# Design review of a minibinder against a bacterial four helix bundle protein

The starting design was a 70-residue minibinder that laid two helices against a mostly helical face of its target, a bacterial four helix bundle protein.

Target sequence: MHNFKELKIWQKAIKVAEQVYILSSRFPSEEKYGLISQIRRSAISIPSNIAEGAGRNTNGEFKNFLGIANGSTNELCTQLIISEHLKLISEENIKPIINDLMEIQKMNFTLIKKFTN

Starting design: GWKRRLFKAYRKRLKRRLARDDRRYKRAYEEAEDDDPDAEAVRAVYREFQLTKKGTKRLLRLIKRYLAAQ

Co-folded model of the target and the binder:
């Protein structure tokens, strides 16, 4: 069992989710049920799956949820790149979040490796 | 390039997710009994999902257009 609130990866994922909500609030309202909805879903999924895995009873289960969180990290990165290419947000504004997502992936890999026999 | 492969992969995943979500919510809607205390909540969720379905289809068209312009 892991206290997910003490995990640095979870703390960083929460901050990324906050930044995504702030950035996507600037998107046109016509994206409310499209890109905004999808980006926010991905952003929330990262810390949610980390917490879910930390609440499980085995290292194998934790690793599985960390894998899901890593998939959501890749998806969010993709969605931010798409948003920039569609001119909904500037490269300058997504770059800090992309950097944070890359760091989350590094942390995720380290945790997965730690729990691999 | 790599951006094009990334956009294609995301478009494919988004289409599969939409189809899966649509089947799941539609089934819940069709199975909700009028005397079920949760029936109205299930129906409301399905109606809200119709907005998400429409918005997601719009996003898929935008990605398709971007890929065609590359």
């Amino acid at each position: 069992m892991h206290n997910f609130k003490e995990l640095k990866i979870w703390q960083k994922a929460i901050k990324v989710a906050e930044q995504v909500y702030i950035l996507s609030s600037r998107f046109p309202s016509e994206e409310k049920y499209g890109l905004i909805s999808q980006i926010r879903r991905s952003a929330i999924s990262i810390p949610s799956n980390i917490a879910e895995g930390a609440g499980r009873n085995t290292n194998g289960e934790f690793k599985n949820f960390l894998g899901i969180a890593n998939g959501s990290t890749n998806e969010l990165c993709t969605q931010l790149i798409i948003s920039e290419h569609l001119k909904l947000i500037s490269e300058e504004n997504i770059k800090p979040i992309i950097n944070d997502l890359m760091e989350i992936q590094k942390m995720n890999f380290t945790l997965i490796k730690k729990f691999t026999n | 390039g790599w951006k094009r492969r990334l956009f294609k992969a995301y478009r494919k995943r988004l289409k599969r997710r939409l189809a899966r979500d649509d089947r799941r919510y539609k089934r819940a809607y069709e199975e909700a009994e009028d005397d079920d205390p949760d029936a109205e909540a299930v129906r409301a969720v399905y109606r809200e999902f119709q907005l998400t379905k429409k918005g997601t289809k719009r996003l898929l068209r935008l990605i398709k257009r971007y890929l065609a312009a590359q």

On the binder's first helix, Trp2, Leu6, Phe7 and Tyr10 covered the target helix running through Glu75, Thr78, Gln79, Ile81, Ile82 and His85. Further along, Leu14, Arg17 and Asp21 met a polar patch formed by target Gln38, Arg41 and Glu75. On the binder's second helix, Leu51 rested on target Tyr33, Thr56 hydrogen-bonded to target Gln38, and Arg58 faced target Glu30 and Glu31. Binder Leu59, Leu62, Ile63 and Tyr66 lay against target Leu35, Leu86, Ile82 and His85, respectively.

Every structure and binding outcome here was computed, and nothing was measured. Each candidate was made from the template, meaning the best design so far. Residues belong to the binder unless marked as the target's.

## 1. Positions 10 and 17

Mutating Tyr10 to Gln and Arg17 to Ser reduced predicted binding, and the binder could no longer be placed with confidence. Tyr10 had packed against target Glu75, Thr78, Gln79 and Ile82, while Arg17 had formed a salt bridge with target Glu75. The smaller replacements probably could not span these surfaces.

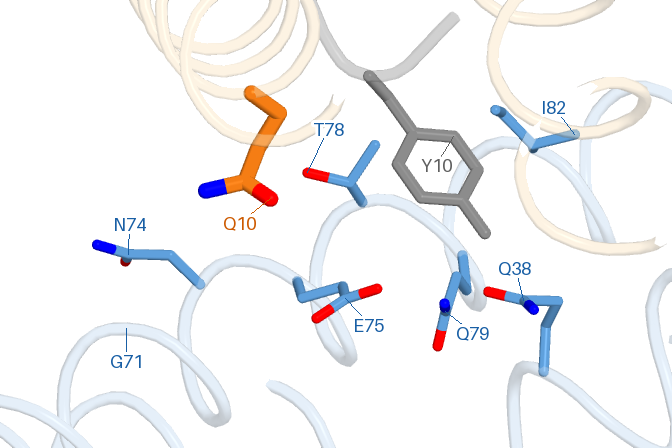
Tyr10 (gray) to Gln (orange), with target residues including Glu75, Thr78, Gln79 and Ile82 in blue. Dashes in these pictures mark polar contacts in a single prediction; only those that persist from model to model count as bonds in the text.

## 2. Positions 7 and 52

With Phe7 to Glu and Thr52 to Trp, predicted binding was reduced and no reliable pose emerged. Phe7 had covered target Ile81, Ile82 and His85, a largely nonpolar patch where burying a carboxylate would likely be costly. Thr52 had only grazed the target, although a bulky tryptophan there may also have interfered.

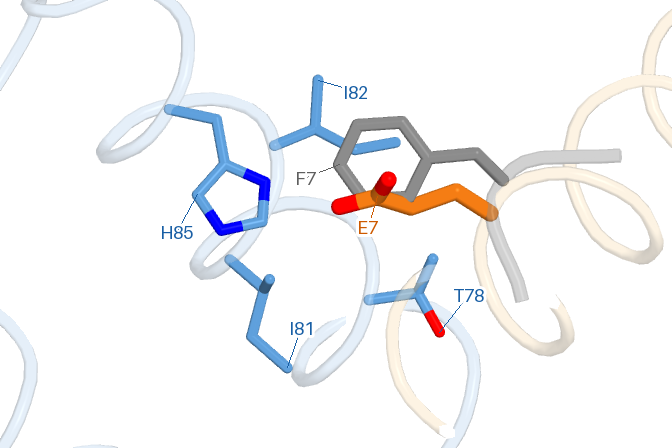
Phe7 to Glu, beside target Ile81, Ile82 and His85.

## 3. Positions 7 and 21

Phe7 to Tyr, paired with Asp21 to Ser, reduced predicted binding and left the pose uncertain. Tyrosine kept the ring but added a hydroxyl that may have suited target Ile81 and Ile82 poorly. Neutral serine also could not replace the salt bridge from Asp21 to target Arg41.

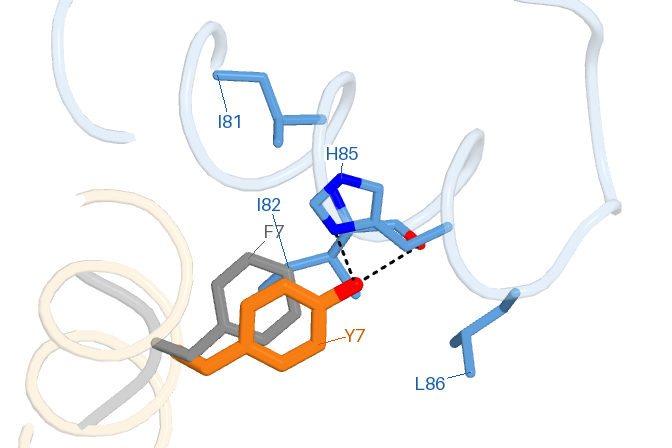
Phe7 to Tyr, with target Ile81, Ile82, His85 and Leu86.

## 4. Positions 17 and 21

Arg17 to Tyr and Asp21 to Glu left predicted binding essentially unchanged, so the template was kept. Tyr17 packed against target Gln38 and Arg41 but lacked the arginine's hydrogen bond and salt bridge, and Glu21 made no stable contact. Ring packing and the removal of a positive charge beside target Arg41 may have offset those losses.

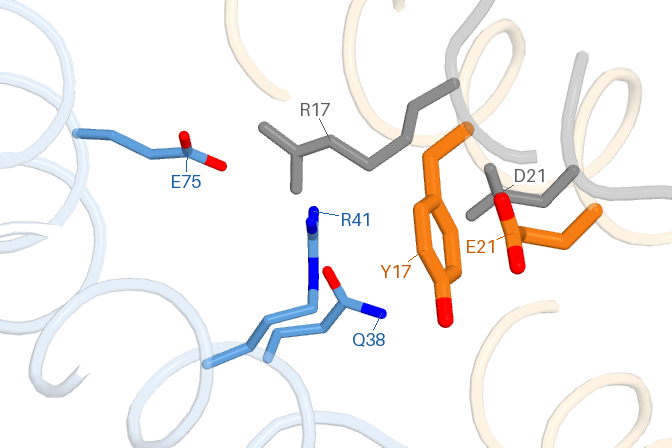
Arg17 to Tyr and Asp21 to Glu, with target Gln38, Arg41 and Glu75.

## 5. Positions 58 and 59

The candidate carrying Arg58 to Glu and Leu59 to Ser showed reduced predicted binding, with no dependable placement. Arg58 had lain against target Glu30 and paired with target Glu31, so reversing its charge probably brought repulsion. Serine also offered little of the hydrophobic surface that Leu59 had presented to target Leu35.

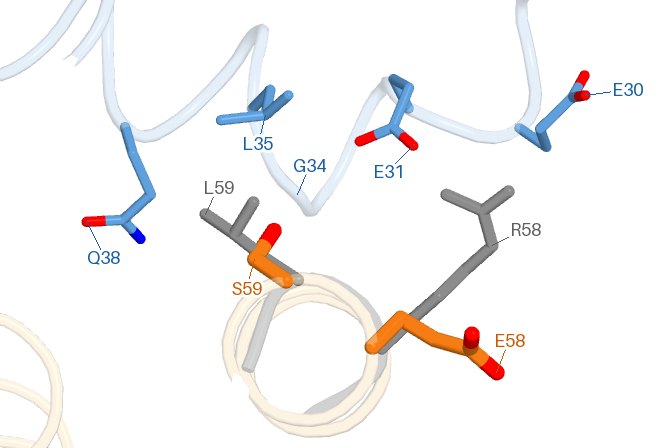
Arg58 to Glu and Leu59 to Ser, near target Glu30, Glu31 and Leu35.

## 6. Positions 13 and 51

After Arg13 to Lys and Leu51 to Tyr, predicted binding was about the same, and neither mutation was carried forward. Lys13 formed a salt bridge with target Glu75, which the arginine had only brushed, and Tyr51 rested on target Tyr33 as leucine had. The added charge pair brought no evident net benefit.

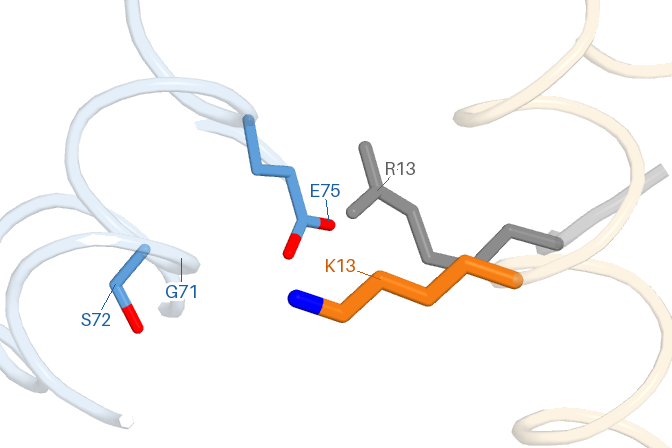
Arg13 to Lys, with target Gly71, Ser72 and Glu75.

## 7. Positions 51 and 59

Changing Leu51 to Met and Leu59 to Gln reduced predicted binding, and the complex could not be modelled confidently. Methionine could plausibly still have covered target Tyr33. The likelier cause was the polar amide at position 59, where leucine had met target Leu35.

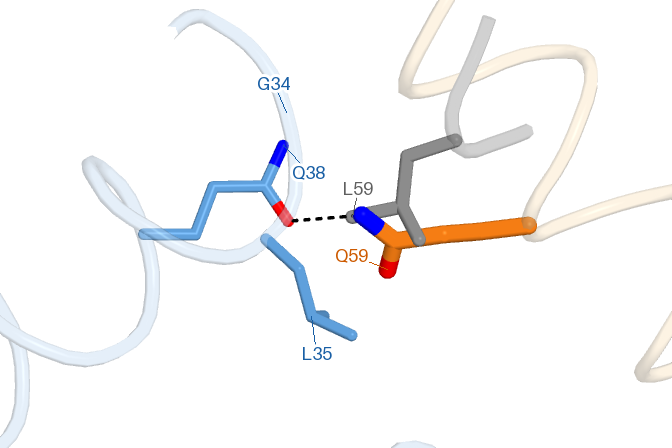
Leu59 to Gln, beside target Gly34, Leu35 and Gln38.

## 8. Positions 21 and 58

Asp21 to Gly and Arg58 to Val together reduced predicted binding, leaving the pose unresolved. They removed the salt-bridge partners of target Arg41 and Glu31. Both new residues are also less favorable in helices, which may have added to the cost.

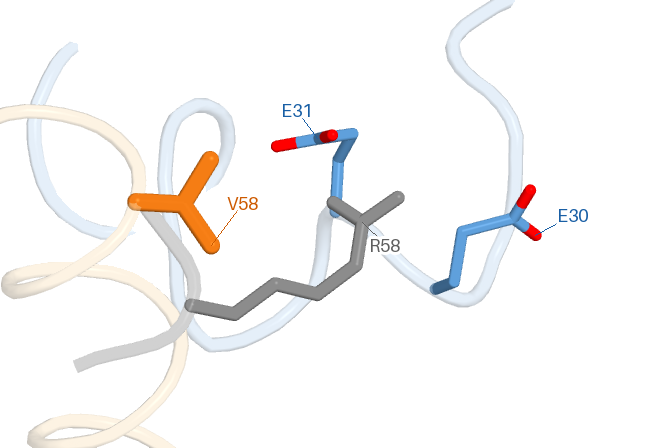
Arg58 to Val, with target Glu30 and Glu31.

## 9. Positions 51 and 59

With Leu51 to Gln and Leu59 to Ala, predicted binding was reduced and the binder found no convincing position. The leucines had covered target Tyr33 and Leu35. Making one polar and the other short probably weakened the second helix's hydrophobic footing.

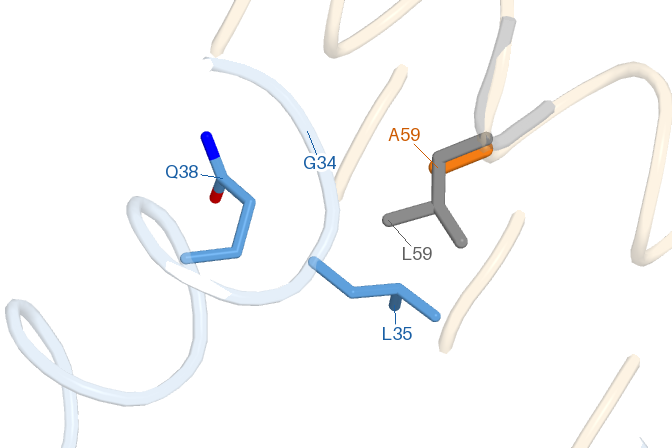
Leu59 to Ala, near target Gly34, Leu35 and Gln38.

## 10. Positions 2 and 59

Mutating Trp2 to Ile and Leu59 to Asn reduced predicted binding, again without a reliable pose. A polar residue opposite target Leu35 fitted the pattern of earlier losses, but removing the large Trp2 ring from target Ile81 may also have mattered.

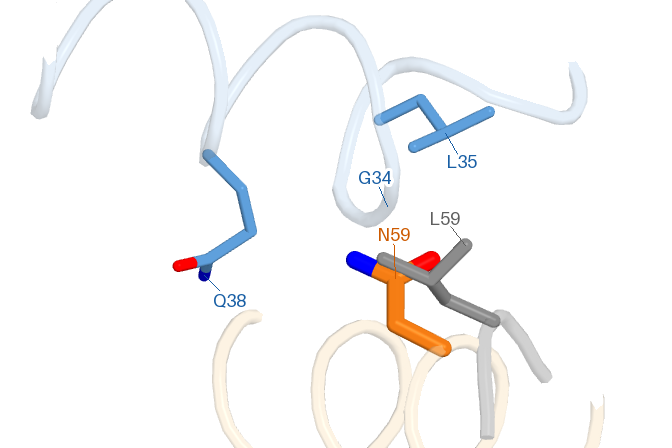
Leu59 to Asn, with target Gly34, Leu35 and Gln38.

## 11. Positions 52 and 59

Thr52 to Ile and Leu59 to Phe improved predicted binding, and this candidate became the template. Phe59 kept the contact with target Leu35 and also reached target Ile82, whereas Ile52, like the threonine, only skimmed target Tyr33, Ser37 and Gln38. A larger ring linking hydrophobic residues on separate target helices was the more visible explanation, though neither mutation was tested alone.

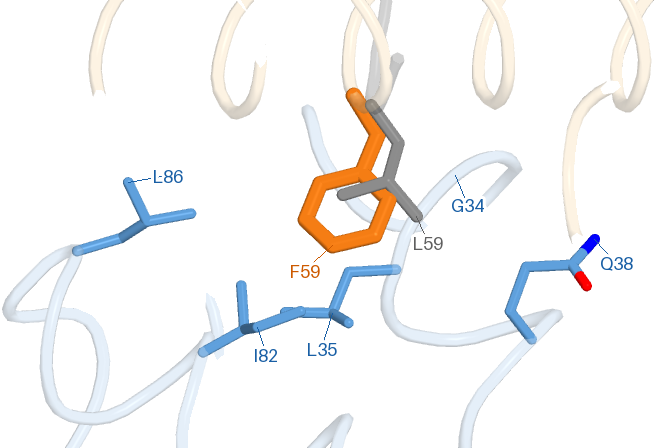
Leu59 to Phe, among target Leu35, Ile82 and Leu86.

## 12. Positions 10 and 59

Tyr10 to Ile and Phe59 to Thr greatly reduced predicted binding, and no trustworthy pose remained. Tyr10 had packed broadly and hydrogen-bonded to target Gln79, and both rings had touched target Ile82. Short, branched side chains probably could not fill the space left at the center of the interface.

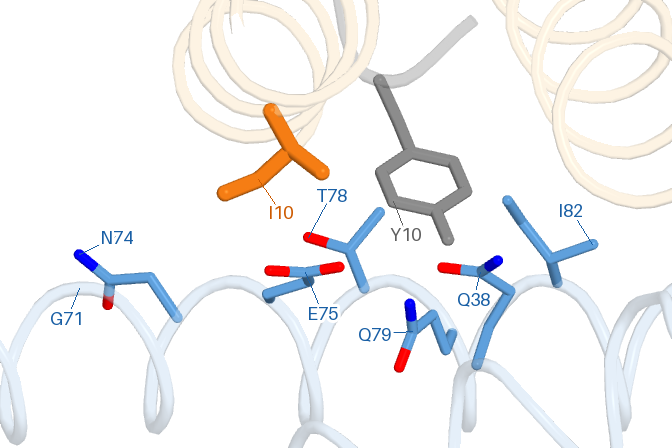
Tyr10 to Ile, with target Glu75, Thr78, Gln79 and Ile82.

## 13. Positions 14 and 58

The combination of Leu14 to Asn and Arg58 to His reduced predicted binding and made the placement uncertain. Leu14 had packed against target Gln38, and Arg58 had paired with target Glu31. Asparagine offered less nonpolar surface, and histidine, shorter and mostly neutral, was unlikely to sustain the salt bridge.

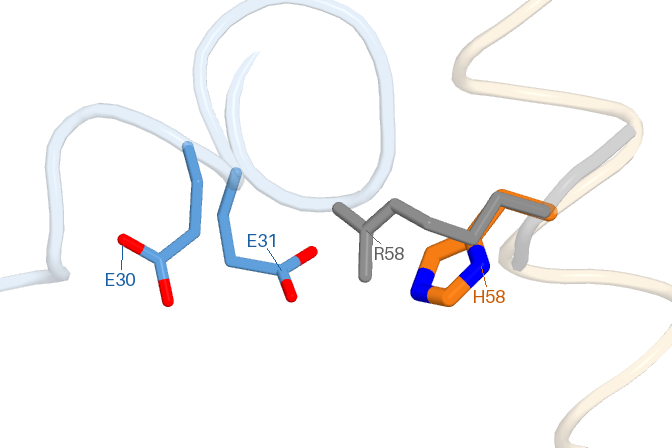
Arg58 to His, beside target Glu30 and Glu31.

## 14. Positions 63 and 66

With Ile63 to Leu and Tyr66 to Trp, predicted binding improved, and both mutations entered the template. Trp66 gave up the tyrosine's hydrogen bond to target His85 but packed against both that residue and target Leu86. Leu63 touched target Ile82 more lightly than isoleucine had, so the broader ring may have outweighed the contacts lost.

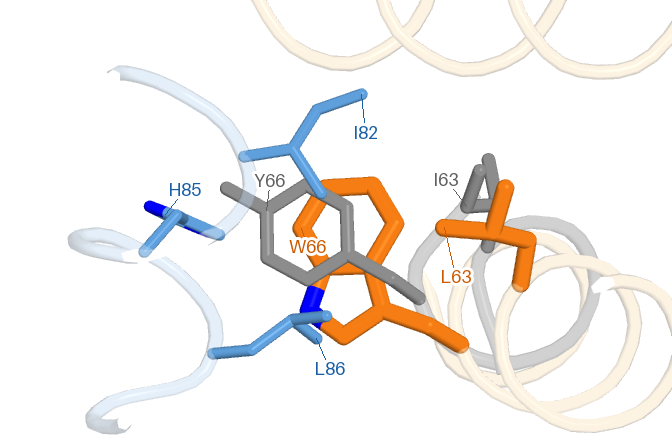
Ile63 to Leu and Tyr66 to Trp, with target Ile82, His85 and Leu86.

## 15. Positions 3 and 7

Lys3 to Glu and Phe7 to Ile reduced predicted binding. In the template, Lys3 had packed against and hydrogen-bonded to target His85, which Glu3 hardly reached. Ile7 kept the phenylalanine's contact with target Ile82 but lost the one with target His85. Uncovering that histidine was a plausible cause.

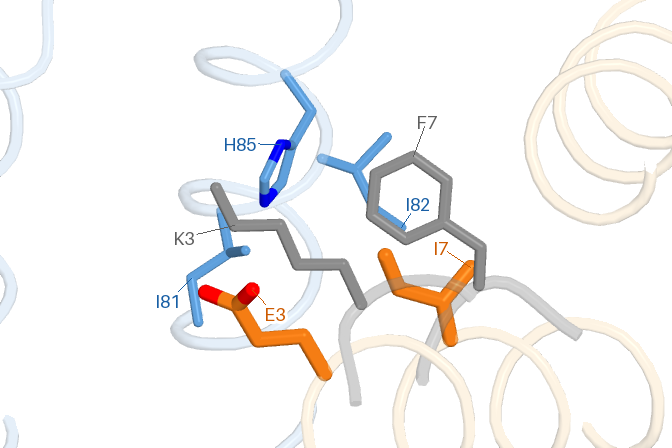
Lys3 to Glu and Phe7 to Ile, near target Ile81, Ile82 and His85.

## 16. Positions 3 and 62

Lys3 to Glu and Leu62 to Lys greatly improved predicted binding, giving a new template. Leu62 had by now only grazed target Glu31 and Leu86, whereas Lys62 formed salt bridges with target Glu30 and Glu31. Glu3 packed against target His85 without the former hydrogen bond. Elsewhere, Phe7 gained contact with target Leu86, and Arg58 lost its salt bridge to target Glu31.

Because Glu3 had also appeared in the preceding, poorer candidate, the lysine's match to this acidic pair was the likelier source of the gain, although it was not isolated.

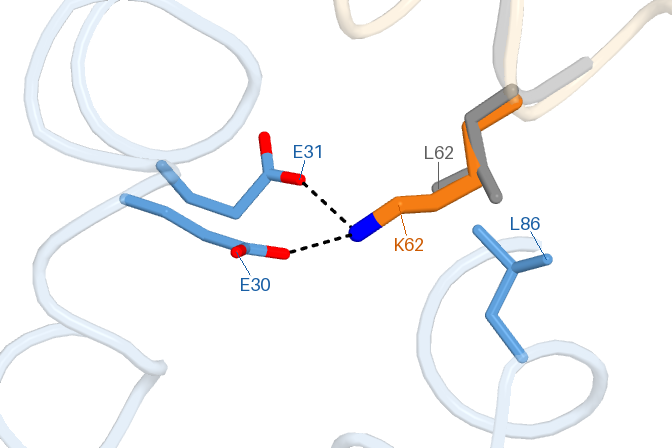
Leu62 to Lys, with target Glu30, Glu31 and Leu86.

## 17. Positions 17 and 62

After Arg17 to Leu and Lys62 to Ala, predicted binding was sharply reduced and the pose became unreliable. Neither replacement could make the former salt bridges, from Arg17 to target Glu75 and from Lys62 to target Glu30 and Glu31. Since an earlier template had tolerated tyrosine at 17, losing Lys62 may have mattered more, though leucine might also have packed less well than a ring.

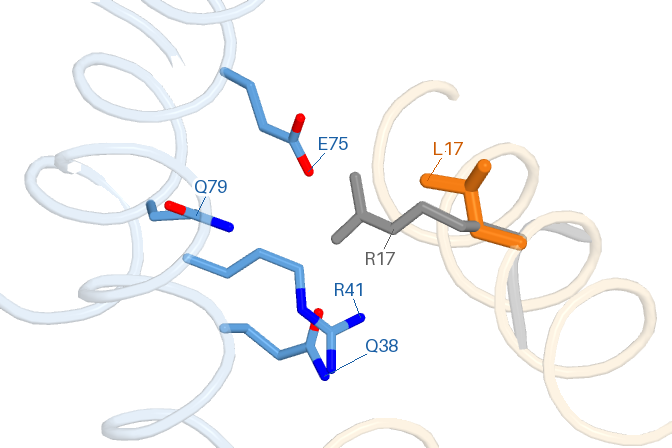
Arg17 to Leu, beside target Gln38, Arg41 and Glu75.

## 18. Positions 21 and 51

Mutating Asp21 to Pro and Leu51 to Ala reduced predicted binding. Pro21 lost the salt bridge to target Arg41 and may have strained the first helix, while Ala51 still met target Tyr33 with a smaller side chain. A new salt bridge from Arg13 to target Glu75 and new packing of Glu48 against target Tyr33 evidently did not compensate.

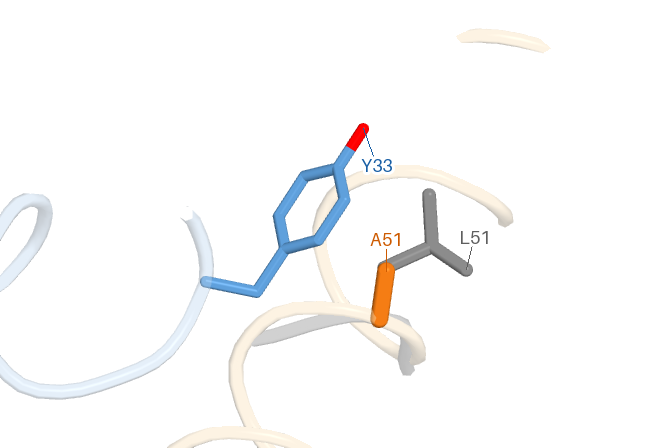
Leu51 to Ala, with target Tyr33.

## The final design and what the target wants

Candidate 16 was the best overall, with a confidently modelled interface and predicted binding greatly improved over the start. It carried Lys3 to Glu, Thr52 to Ile, Leu59 to Phe, Leu62 to Lys, Ile63 to Leu and Tyr66 to Trp.

Final design: GWERRLFKAYRKRLKRRLARDDRRYKRAYEEAEDDDPDAEAVRAVYREFQLIKKGTKRFLRKLKRWLAAQ

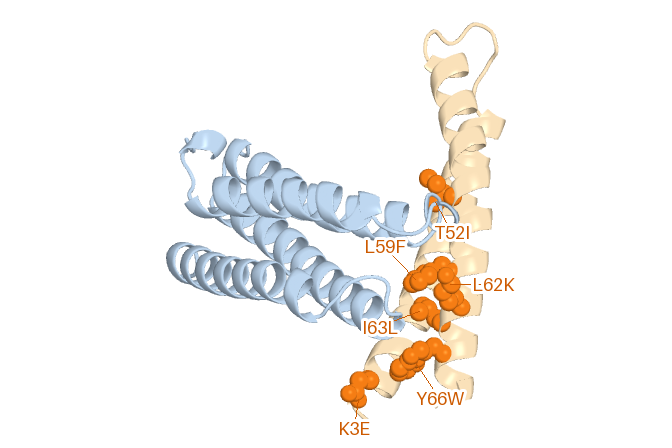
The final complex, with the target pale blue, the binder pale orange and side chains that differ from the start as orange spheres.

Mutations always came in pairs, so preferences at single positions remained inferences. The predictions favored large aromatic side chains over the target's Leu35, Ile82, His85 and Leu86 surface, supplied by Phe7, Phe59 and Trp66, with Tyr10 alongside hydrogen-bonding to target Gln79. Trp2 and Leu6 extended this cover to target Ile81, while Leu14 and Thr56 met target Gln38.

Around that core, the predictions favored complementary charge, especially Lys62 opposite target Glu30 and Glu31, with Arg58 hydrogen-bonding to the backbone of target Glu30. Arg17 and Asp21 supplied further salt bridges, though tyrosine and glutamate together did about as well. Position 51 appeared to accept leucine or tyrosine against target Tyr33.

The predictions most consistently disfavored small or polar residues at 59. They also went against every candidate that replaced Phe7, Tyr10 or Arg58, or that put serine, glycine or proline at 21.